A surface that mixes greasy side chains with charged ones poses an awkward chemical problem. A binder has to cover the hydrocarbon, which sheds water readily, without stranding charges that would rather stay wet. The target here, a DUF4252 domain-containing protein from Barnesiella, offers such a surface, built from strands with helices alongside.

Target sequence: MKTKILLAALVLLGSTSTLLAGNCIDKLSRSITRLPNVEKVTLTPLVLNLIKPFSPEMKGINSMNILNAEELAATDYNQLKKLLNQCNDNGYETLVSTNEEDEMARILMKIEKEKIREIVIISLEKDEVSFIRIKGAIDPEQLNAIIENNK

Starting design, a helical minibinder of 63 residues: MKKEVKKYSKEIEEALKKGDIKEAQKILLEAKKVLSKKAKNPQDQILYLVFFLKYFAKIILSQ

Backbone model:
């Protein structure tokens, strides 16, 4: 009884949180996916599991979704800029935020239970947008190792 | 920085079009060495990171 009530409450809260917490990032992702000439690159859990024995730096990563669109129309750029500027999702911590004349970039992290659950990387220029969403259960110490290996 | 990223991107795309996966990997590793040292500010670091992750993923899927 009590365990089932707790699980039902978590599902209801989870559903509500999904609608509220993921709205900004999900909305941005959907807007980019609908662009003409969008390139989509997805590393599924199956693919990642096949390469992890050869790439230990991928430990804890369960999926990677990459969206890239070039030759943006001015209206699409302005819409994406507006969406990015309005994105204040409390479920994500901003690690890096840059705003220059015609370039915007963000690195966001979602941390739950002392694990990095998501890393979102966004780069917006007048003629190009890139969106990368990495999901998993990544130890913060592993992130430091990944940074050092990319030097 | 953007010009260098575009140069390496073009070279990797050409290698991938030829199906030369080993050449694409070689170019990506060279780009990592050069660009990571040049990326001094956060904007350049993000440009490098986006470039690296994009082509890392494309090379994996090409194998």
């Amino acid at each position: 009884m009590k365990t089932k009530i707790l699980l039902a409450a978590l599902v209801l809260l989870g559903s509500t949180s999904t609608l509220l917490a993921g709205n900004c990032i999900d909305k941005l992702s959907r807007s980019i996916t609908r662009l003409p000439n969008v390139e989509k690159v997805t590393l599924t859990p199956l693919v990642l599991n096949l390469i992890k024995p050869f790439s230990p730096e991928m430990k804890g990563i369960n999926s990677m979704n990459i969206l890239n669109a070039e030759e943006l129309a001015a209206t699409d750029y302005n819409q994406l800029k507006k969406l990015l500027n309005q994105c204040n999702d409390n479920g994500y911590e901003t690690l890096v935020s840059t705003n220059e004349e015609d370039e915007m970039a963000r690195i966001l992290m979602k941390i739950e239970k002392e694990k990095i659950r998501e890393i979102v990387i966004i780069s917006l220029e007048k003629d190009e947008v890139s969106f990368i969403r990495i999901k998993g259960a990544i130890d913060p110490e592993q992130l430091n190792a990944i940074i050092e290996n990319n030097k | 920085m953007k010009k260098e990223v575009k140069k390496y991107s073009k070279e990797i795309e050409e290698a991938l079009k030829k199906g030369d996966i080993k050449e694409a990997q070689k170019i990506l590793l060279e780009a990592k060495k050069v660009l990571s040292k040049k990326a001094k500010n956060p904007q350049d670091q993000i440009l490098y990171l986006v470039f690296f992750l994009k082509y890392f993923a494309k090379i994996i899927l090409s194998q």

Every structure and outcome here is a model's prediction, and none is a lab measurement. The binder meets the target mainly through its third helix. Each mutant is made from the running best and compared with it, beginning with the starting design.

The first mutant swaps Leu49 to Ile and Lys58 to Val, and in simulations of the complex it binds far less favorably than the running best. Leu49 rests against the target's Ile121, while Lys58 forms a salt bridge with its Glu39. The mutant has no reliable placement on the target. Both new residues branch close to the backbone, which helices tend to dislike, but neither can be singled out.

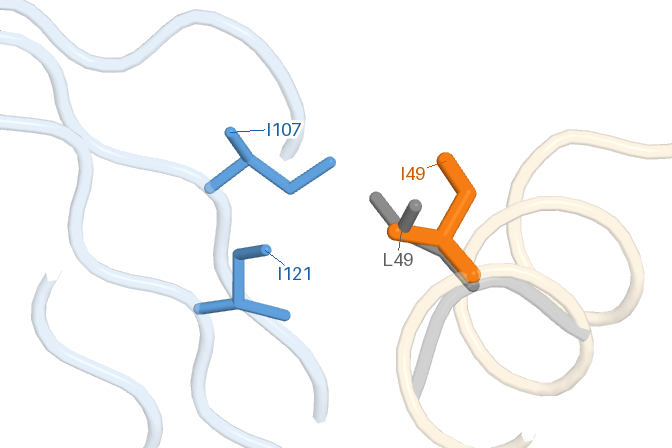
Leu49 to Ile, overlaid on the earlier pose near Ile107 and Ile121, with the old side chain gray, the new one orange and target residues blue. Dashes in these pictures mark polar contacts in a single prediction; a bond that most other predictions lack is treated as absent in the text.

With Ser36 to Asp and Ala57 to Lys, the predicted advantage goes to the running best by a wide margin. Ser36, in the second helix, hydrogen bonds to the backbone of the target's Asn150, and Ala57 sits against its Leu43. The model cannot dock this mutant with confidence. A long, charged lysine may fit poorly where a methyl group sat, though the aspartate could also be responsible.

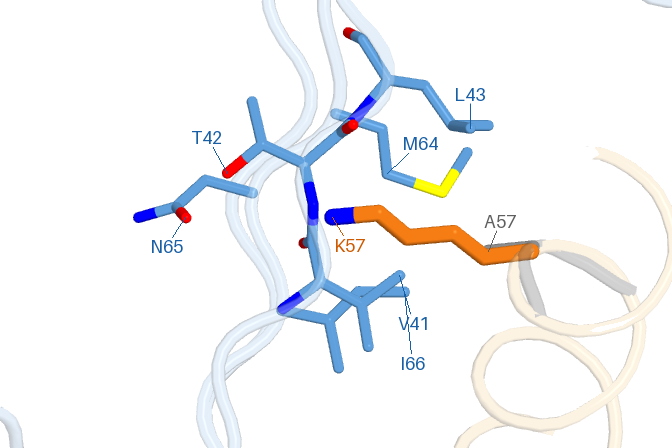
Ala57 to Lys, overlaid on the earlier pose near the target's Val41, Leu43, Met64 and Ile66.

When Ile46 to Met and Lys58 to His are introduced, the modelled complex is much weaker. Ile46 nestles among the target's Val96, Ala105 and Ile107, and methionine changes the shape presented to that patch. Histidine, shorter than lysine and mostly neutral, is an unlikely partner for Glu39. No convincing pose emerges to show which matters more.

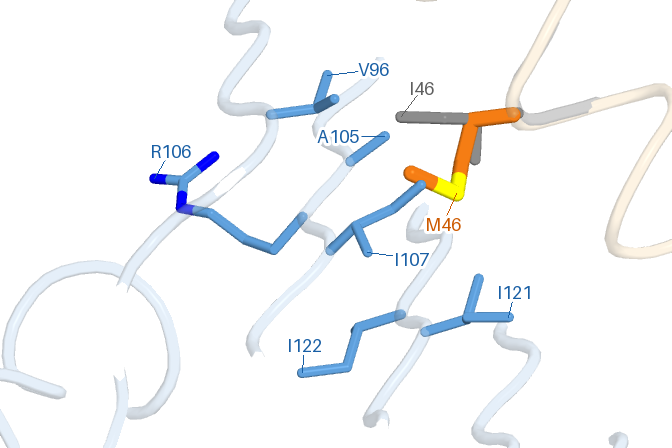
Ile46 to Met, overlaid on the earlier pose near the target's Val96, Ala105 and Ile107.

With Ser36 to Trp and Phe56 to Leu in place, the binder's hold is expected to loosen. Tryptophan still leans on the target's Lys151 but gives up the hydrogen bond to Asn150. Leucine only grazes the target's Met58, which the larger phenylalanine ring lay against. Either loss could contribute.

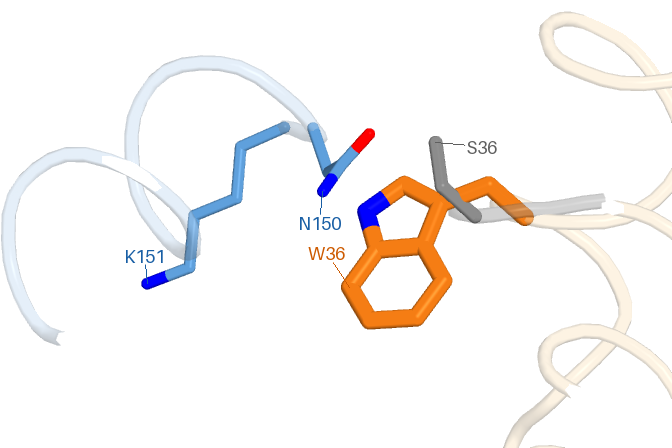
Ser36 to Trp, beside the target's Asn150 and Lys151.

Benchmarked against the running best, the mutant with Ser36 to Ala and Leu61 to Met ranks lower for predicted binding. Alanine has no hydroxyl to offer Asn150. Methionine keeps leucine's contact with the target's Leu43 and adds Val41. Elsewhere, binder Lys54 trades a hydrogen bond with Asn68 for a salt bridge with Glu128, and binder Ile60 leaves Ile51, so the cause is hard to locate.

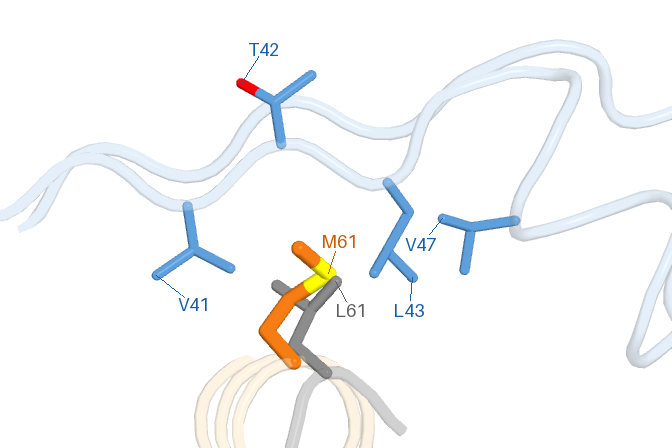
Leu61 to Met, beside the target's Val41, Thr42, Leu43 and Val47.

For Pro42 to Met with Tyr48 to Gln, computed affinity is far lower. Pro42 merely brushes the target's Val96 and Thr98, and Tyr48 its Asn150, yet the mutant finds no dependable binding position. Such faint contacts do not explain so large a drop.

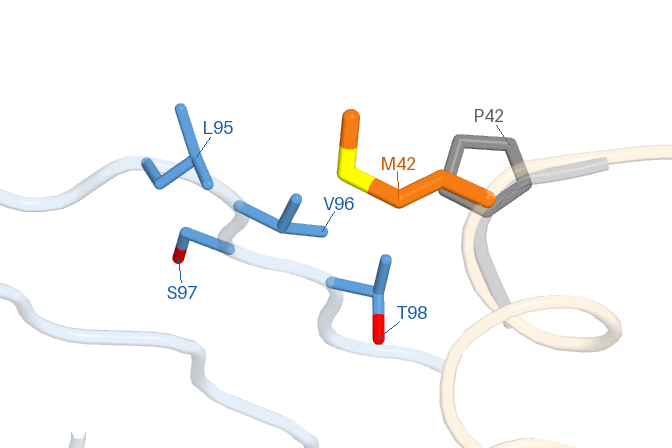
Pro42 to Met, overlaid on the earlier pose near the target's Val96, Ser97 and Thr98.

The mutant carrying Ala57 to Pro and Leu61 to Asn binds far less favorably in simulation. Both original residues touch the target's Leu43, and with both replaced the model cannot settle on a complex. Proline lacks the backbone NH that a helix needs, while asparagine puts a polar group where a greasy one was.

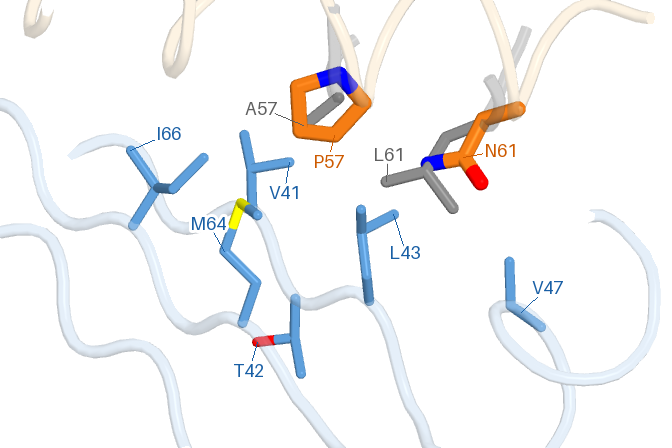
Ala57 to Pro and Leu61 to Asn, overlaid on the earlier pose near the target's Val41, Thr42 and Leu43.

Ile46 to Phe, made alone, leaves the running best with a large predicted advantage. Isoleucine's fit against the target's Val96, Ala105 and Ile107 gives way to no trustworthy pose at all. Phenylalanine is also hydrophobic, so the patch probably selects for shape. That would fit the earlier methionine result too, although that swap had company.

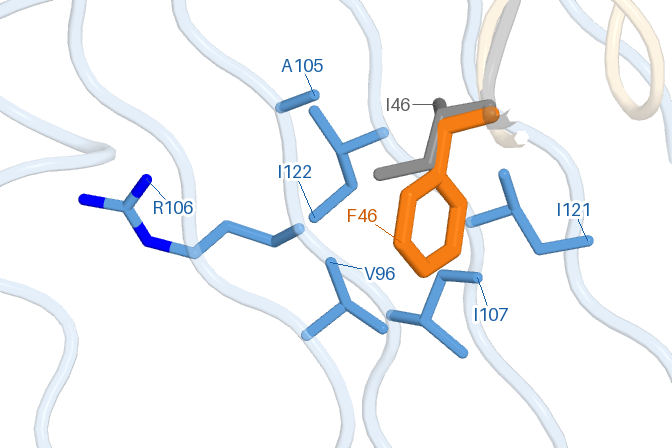
Ile46 to Phe, overlaid on the earlier pose near the target's Val96, Ala105, Ile107 and Ile121.

When Pro42 to Met is paired with Tyr48 to His, the computed complex is much weaker. Again two lightly engaged residues change and the docking becomes uncertain. Met42 is common to both such mutants, but so is the loss of Tyr48, and the contacts cannot decide between them.

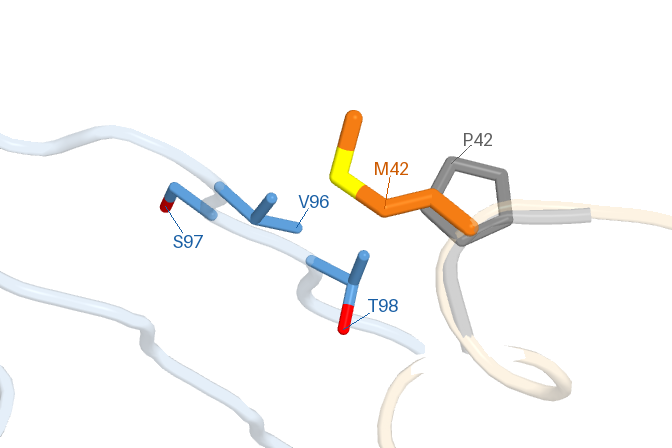
Pro42 to Met, overlaid on the earlier pose alongside the target's Val96 and Thr98.

Given Leu61 to Asn alone, the binder's hold is predicted to tighten. Leucine's packing against the target's Leu43 is replaced by a hydrogen bond to the backbone of its Thr42, a strand residue. An amide side chain suits an available backbone group, which hydrocarbon cannot satisfy. This also points to Pro57 as the likely trouble in the earlier pairing. Asn61 is carried forward.

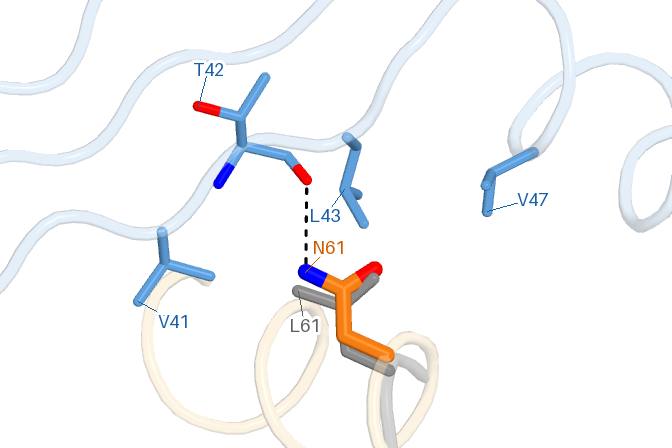
Leu61 to Asn, beside the target's Val41, Thr42 and Leu43.

Against this new running best, Pro42 to Lys with Leu47 to Arg ranks higher for predicted binding. Leu47 hardly reached the target's Glu125, whereas arginine forms salt bridges with both Glu103 and Glu125. Position 42 shifts its contact from Thr98 to Val96, and binder Lys6 picks up a salt bridge with Asp127. Positive charge facing an acidic cluster is an appealing explanation, though the swaps are not tested apart. Both are kept.

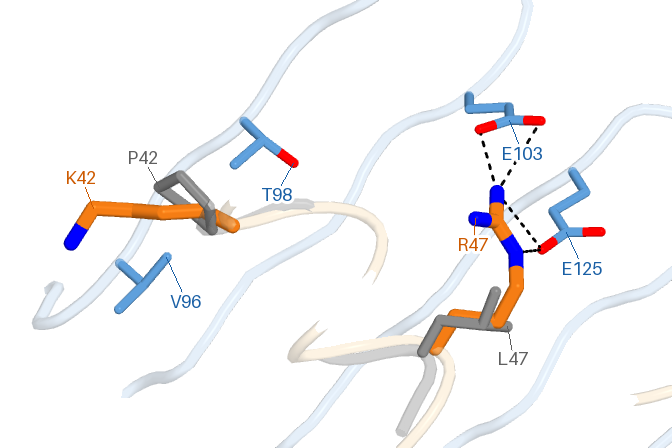
Pro42 to Lys and Leu47 to Arg, with the target's Val96, Thr98, Glu103 and Glu125.

For Lys32 to Met, modelled affinity is far lower. In the running best, this second-helix lysine lies against the target's Lys151, while methionine makes no lasting contact. That modest change does not readily account for the size of the drop.

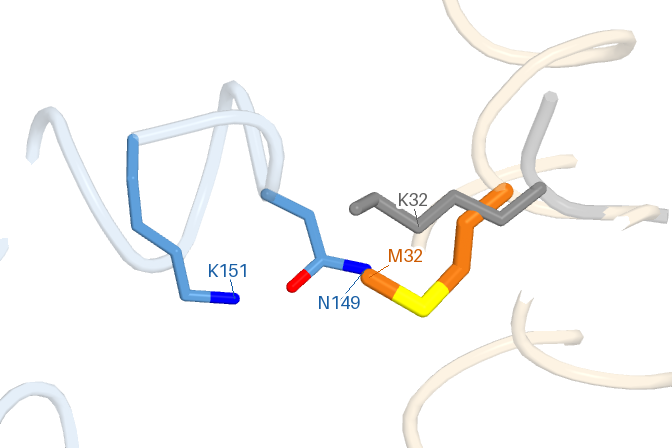
Lys32 to Met, near the target's Asn149 and Lys151.

In simulations, the Glu13 to Asp mutant binds about as favorably as the running best. Glu13, in the first helix, sits close to the like-charged Glu39 of the target, and the shorter aspartate stays clear. Any repulsion relieved seems too small to matter, and Glu13 stays.

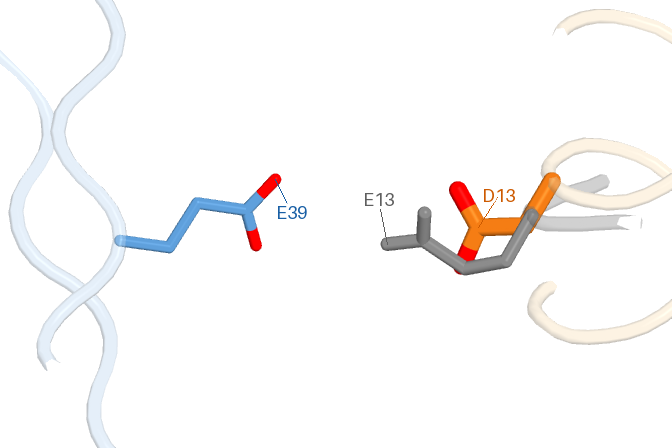
Glu13 to Asp, near the target's Glu39.

Asn61 to Phe hands a large computed advantage to the running best. The hydrogen bond to the target's Thr42 backbone disappears, and the ring only skims Val41 and Thr42. Binder Lys6, Leu53 and Lys54 also lose their contacts with Asp127, Met64 and Glu39, respectively. The bulky ring may disturb how the whole helix sits.

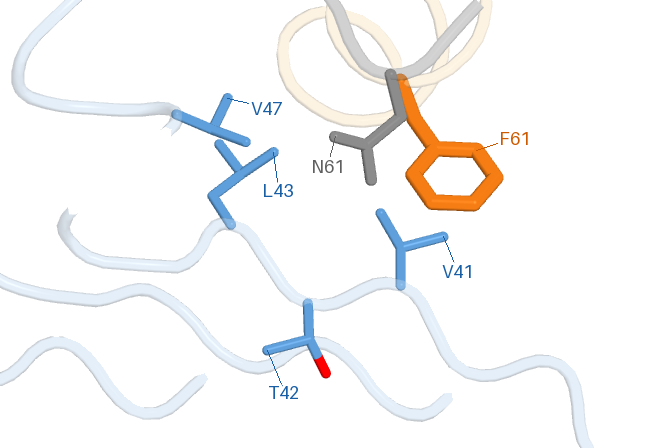
Asn61 to Phe, beside the target's Val41, Thr42 and Leu43.

When Lys32 to Leu and Leu53 to Ile are introduced, the predicted complex is much weaker. Like methionine before it, Leu32 fails to keep contact with the target's Lys151. Ile53 retains Ile132 but exchanges Met64 for Ile66, and the link from binder Lys6 to Asp127 goes. Since replacing Lys32 was costly alone, this says little about Ile53.

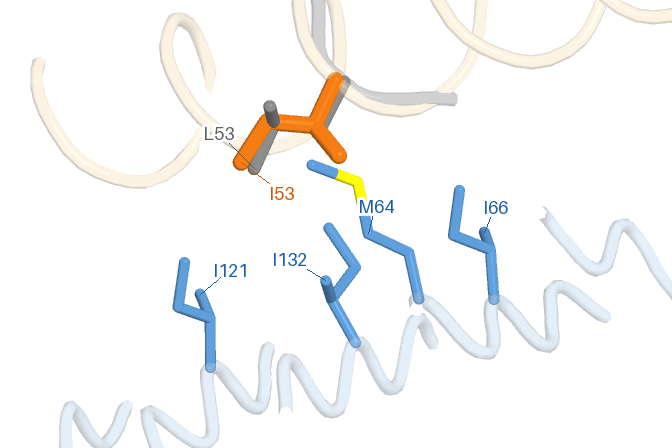
Leu53 to Ile, among the target's Met64, Ile66, Ile121 and Ile132.

With Tyr48 to Phe and Phe56 to Lys, the hold is expected to tighten. Position 48 gives up its contact with the target's Asn149. Lys56 loses phenylalanine's contact with Ile51 but still lies along Met58, and it adds a salt bridge with Glu57. Lysine plausibly suits this spot because its hydrocarbon stem can pack while its tip pairs with an acid, though Phe48 may share the credit. The pair joins the running best, despite losing the salt bridge from binder Lys6 to Asp127.

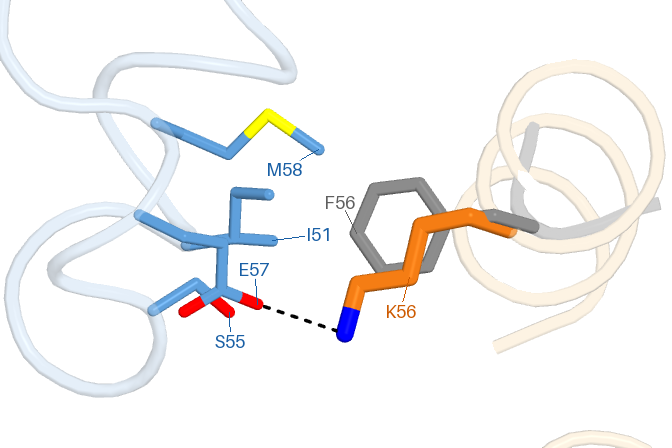
Phe56 to Lys, beside the target's Ile51, Glu57 and Met58.

Benchmarked next, Arg47 to Lys with Lys58 to Ile ranks about equally for predicted binding. Lys47 preserves the salt bridges with the target's Glu103 and Glu125. Ile58 keeps contact with Val41 but cannot pair with Glu39. Unless the effects cancel, either positive residue serves at 47 and the salt bridge from 58 is dispensable in this design. Neither swap is adopted.

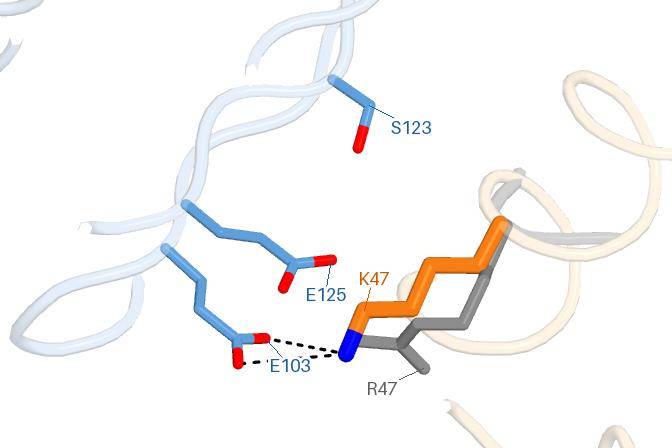
Arg47 to Lys, with the target's Glu103, Ser123 and Glu125.

For Lys56 to Phe with Asn61 to Val, computed affinity is lower. Phenylalanine regains the target's Ile51 at the price of the Glu57 salt bridge, and valine touches Val41 instead of bonding to the Thr42 backbone. Both exchange a polar interaction for greasy contact, and their separate costs are unknown.

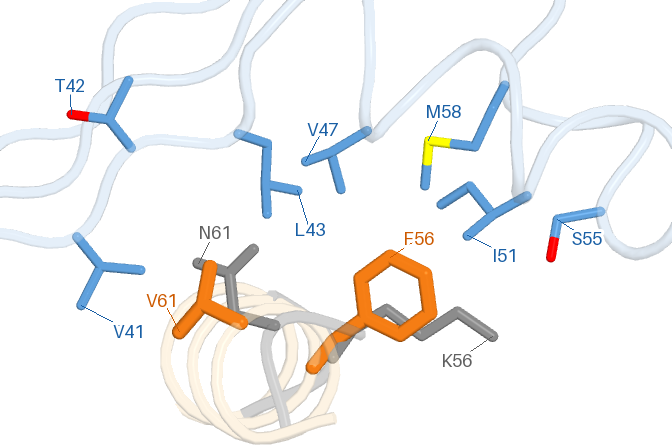
Lys56 to Phe and Asn61 to Val, with the target's Val41, Thr42, Ile51 and Met58.

The Gln45 to Phe mutant binds about as favorably as the running best in simulation. Glutamine rests on the target's Lys151, while phenylalanine finds no stable partner, and binder Lys42 gains contact with Val96. The glutamine's contact appears to count for little, and the swap is left behind.

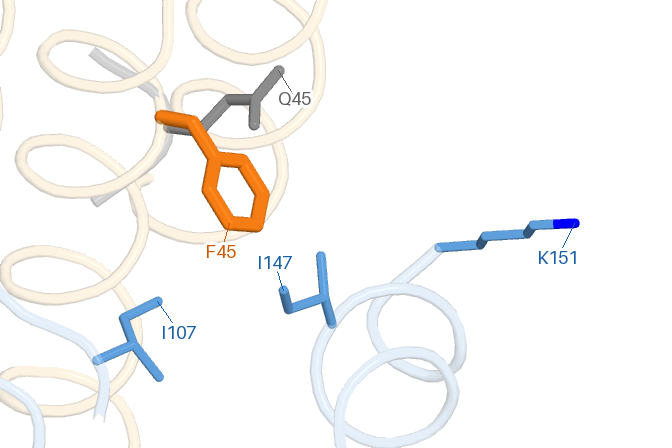
Gln45 to Phe, near the target's Ile107, Ile147 and Lys151.

The best design overall therefore carries Pro42 to Lys, Leu47 to Arg, Tyr48 to Phe, Phe56 to Lys and Leu61 to Asn. It is predicted to bind far better than the start, with a confidently modelled interface.

Final sequence: MKKEVKKYSKEIEEALKKGDIKEAQKILLEAKKVLSKKAKNKQDQIRFLVFFLKYKAKIINSQ

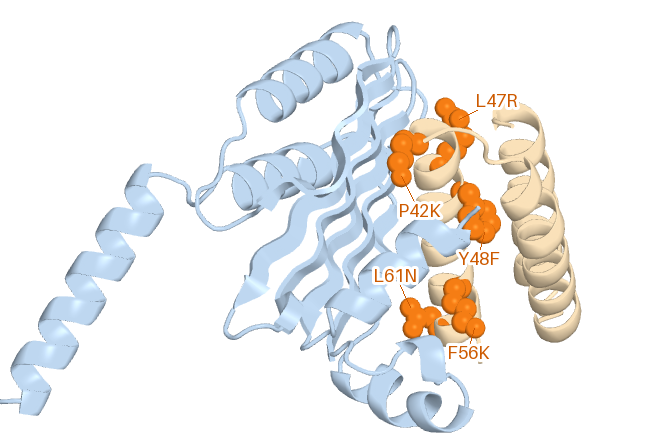
The whole final complex, with the target pale blue, the binder pale orange and side chains that differ from the start as orange spheres.

The predictions favor a third helix with a compact hydrophobic face. Binder Ile46 fits the target's Val96, Ala105 and Ile107, while Leu49, Val50 and Leu53 cover Ile121, Ile132 and Met64 between them, and Ala57 and Ile60 meet Leu43. Of these, only position 46 is probed alone, and it prefers isoleucine to an aromatic ring.

Around that face, they favor polar groups with specific partners on the target: arginine or lysine at 47 for Glu103 and Glu125, lysine at 56 for Glu57 and Met58, and asparagine at 61 for the Thr42 backbone. The asparagine is the only gain traced to a single swap. Binder Lys54, never varied, engages Glu39 and Asn68, and Lys32 is worth keeping although its role is unclear.

The models argue against phenylalanine at 46 or 61 and greasy replacements for Lys32. With less certainty, since they come only in pairs, proline or lysine at 57 and methionine at 42 are also best avoided. Where a target acid or backbone group lies within reach, a matching polar side chain is generally predicted to serve at least as well as more hydrocarbon.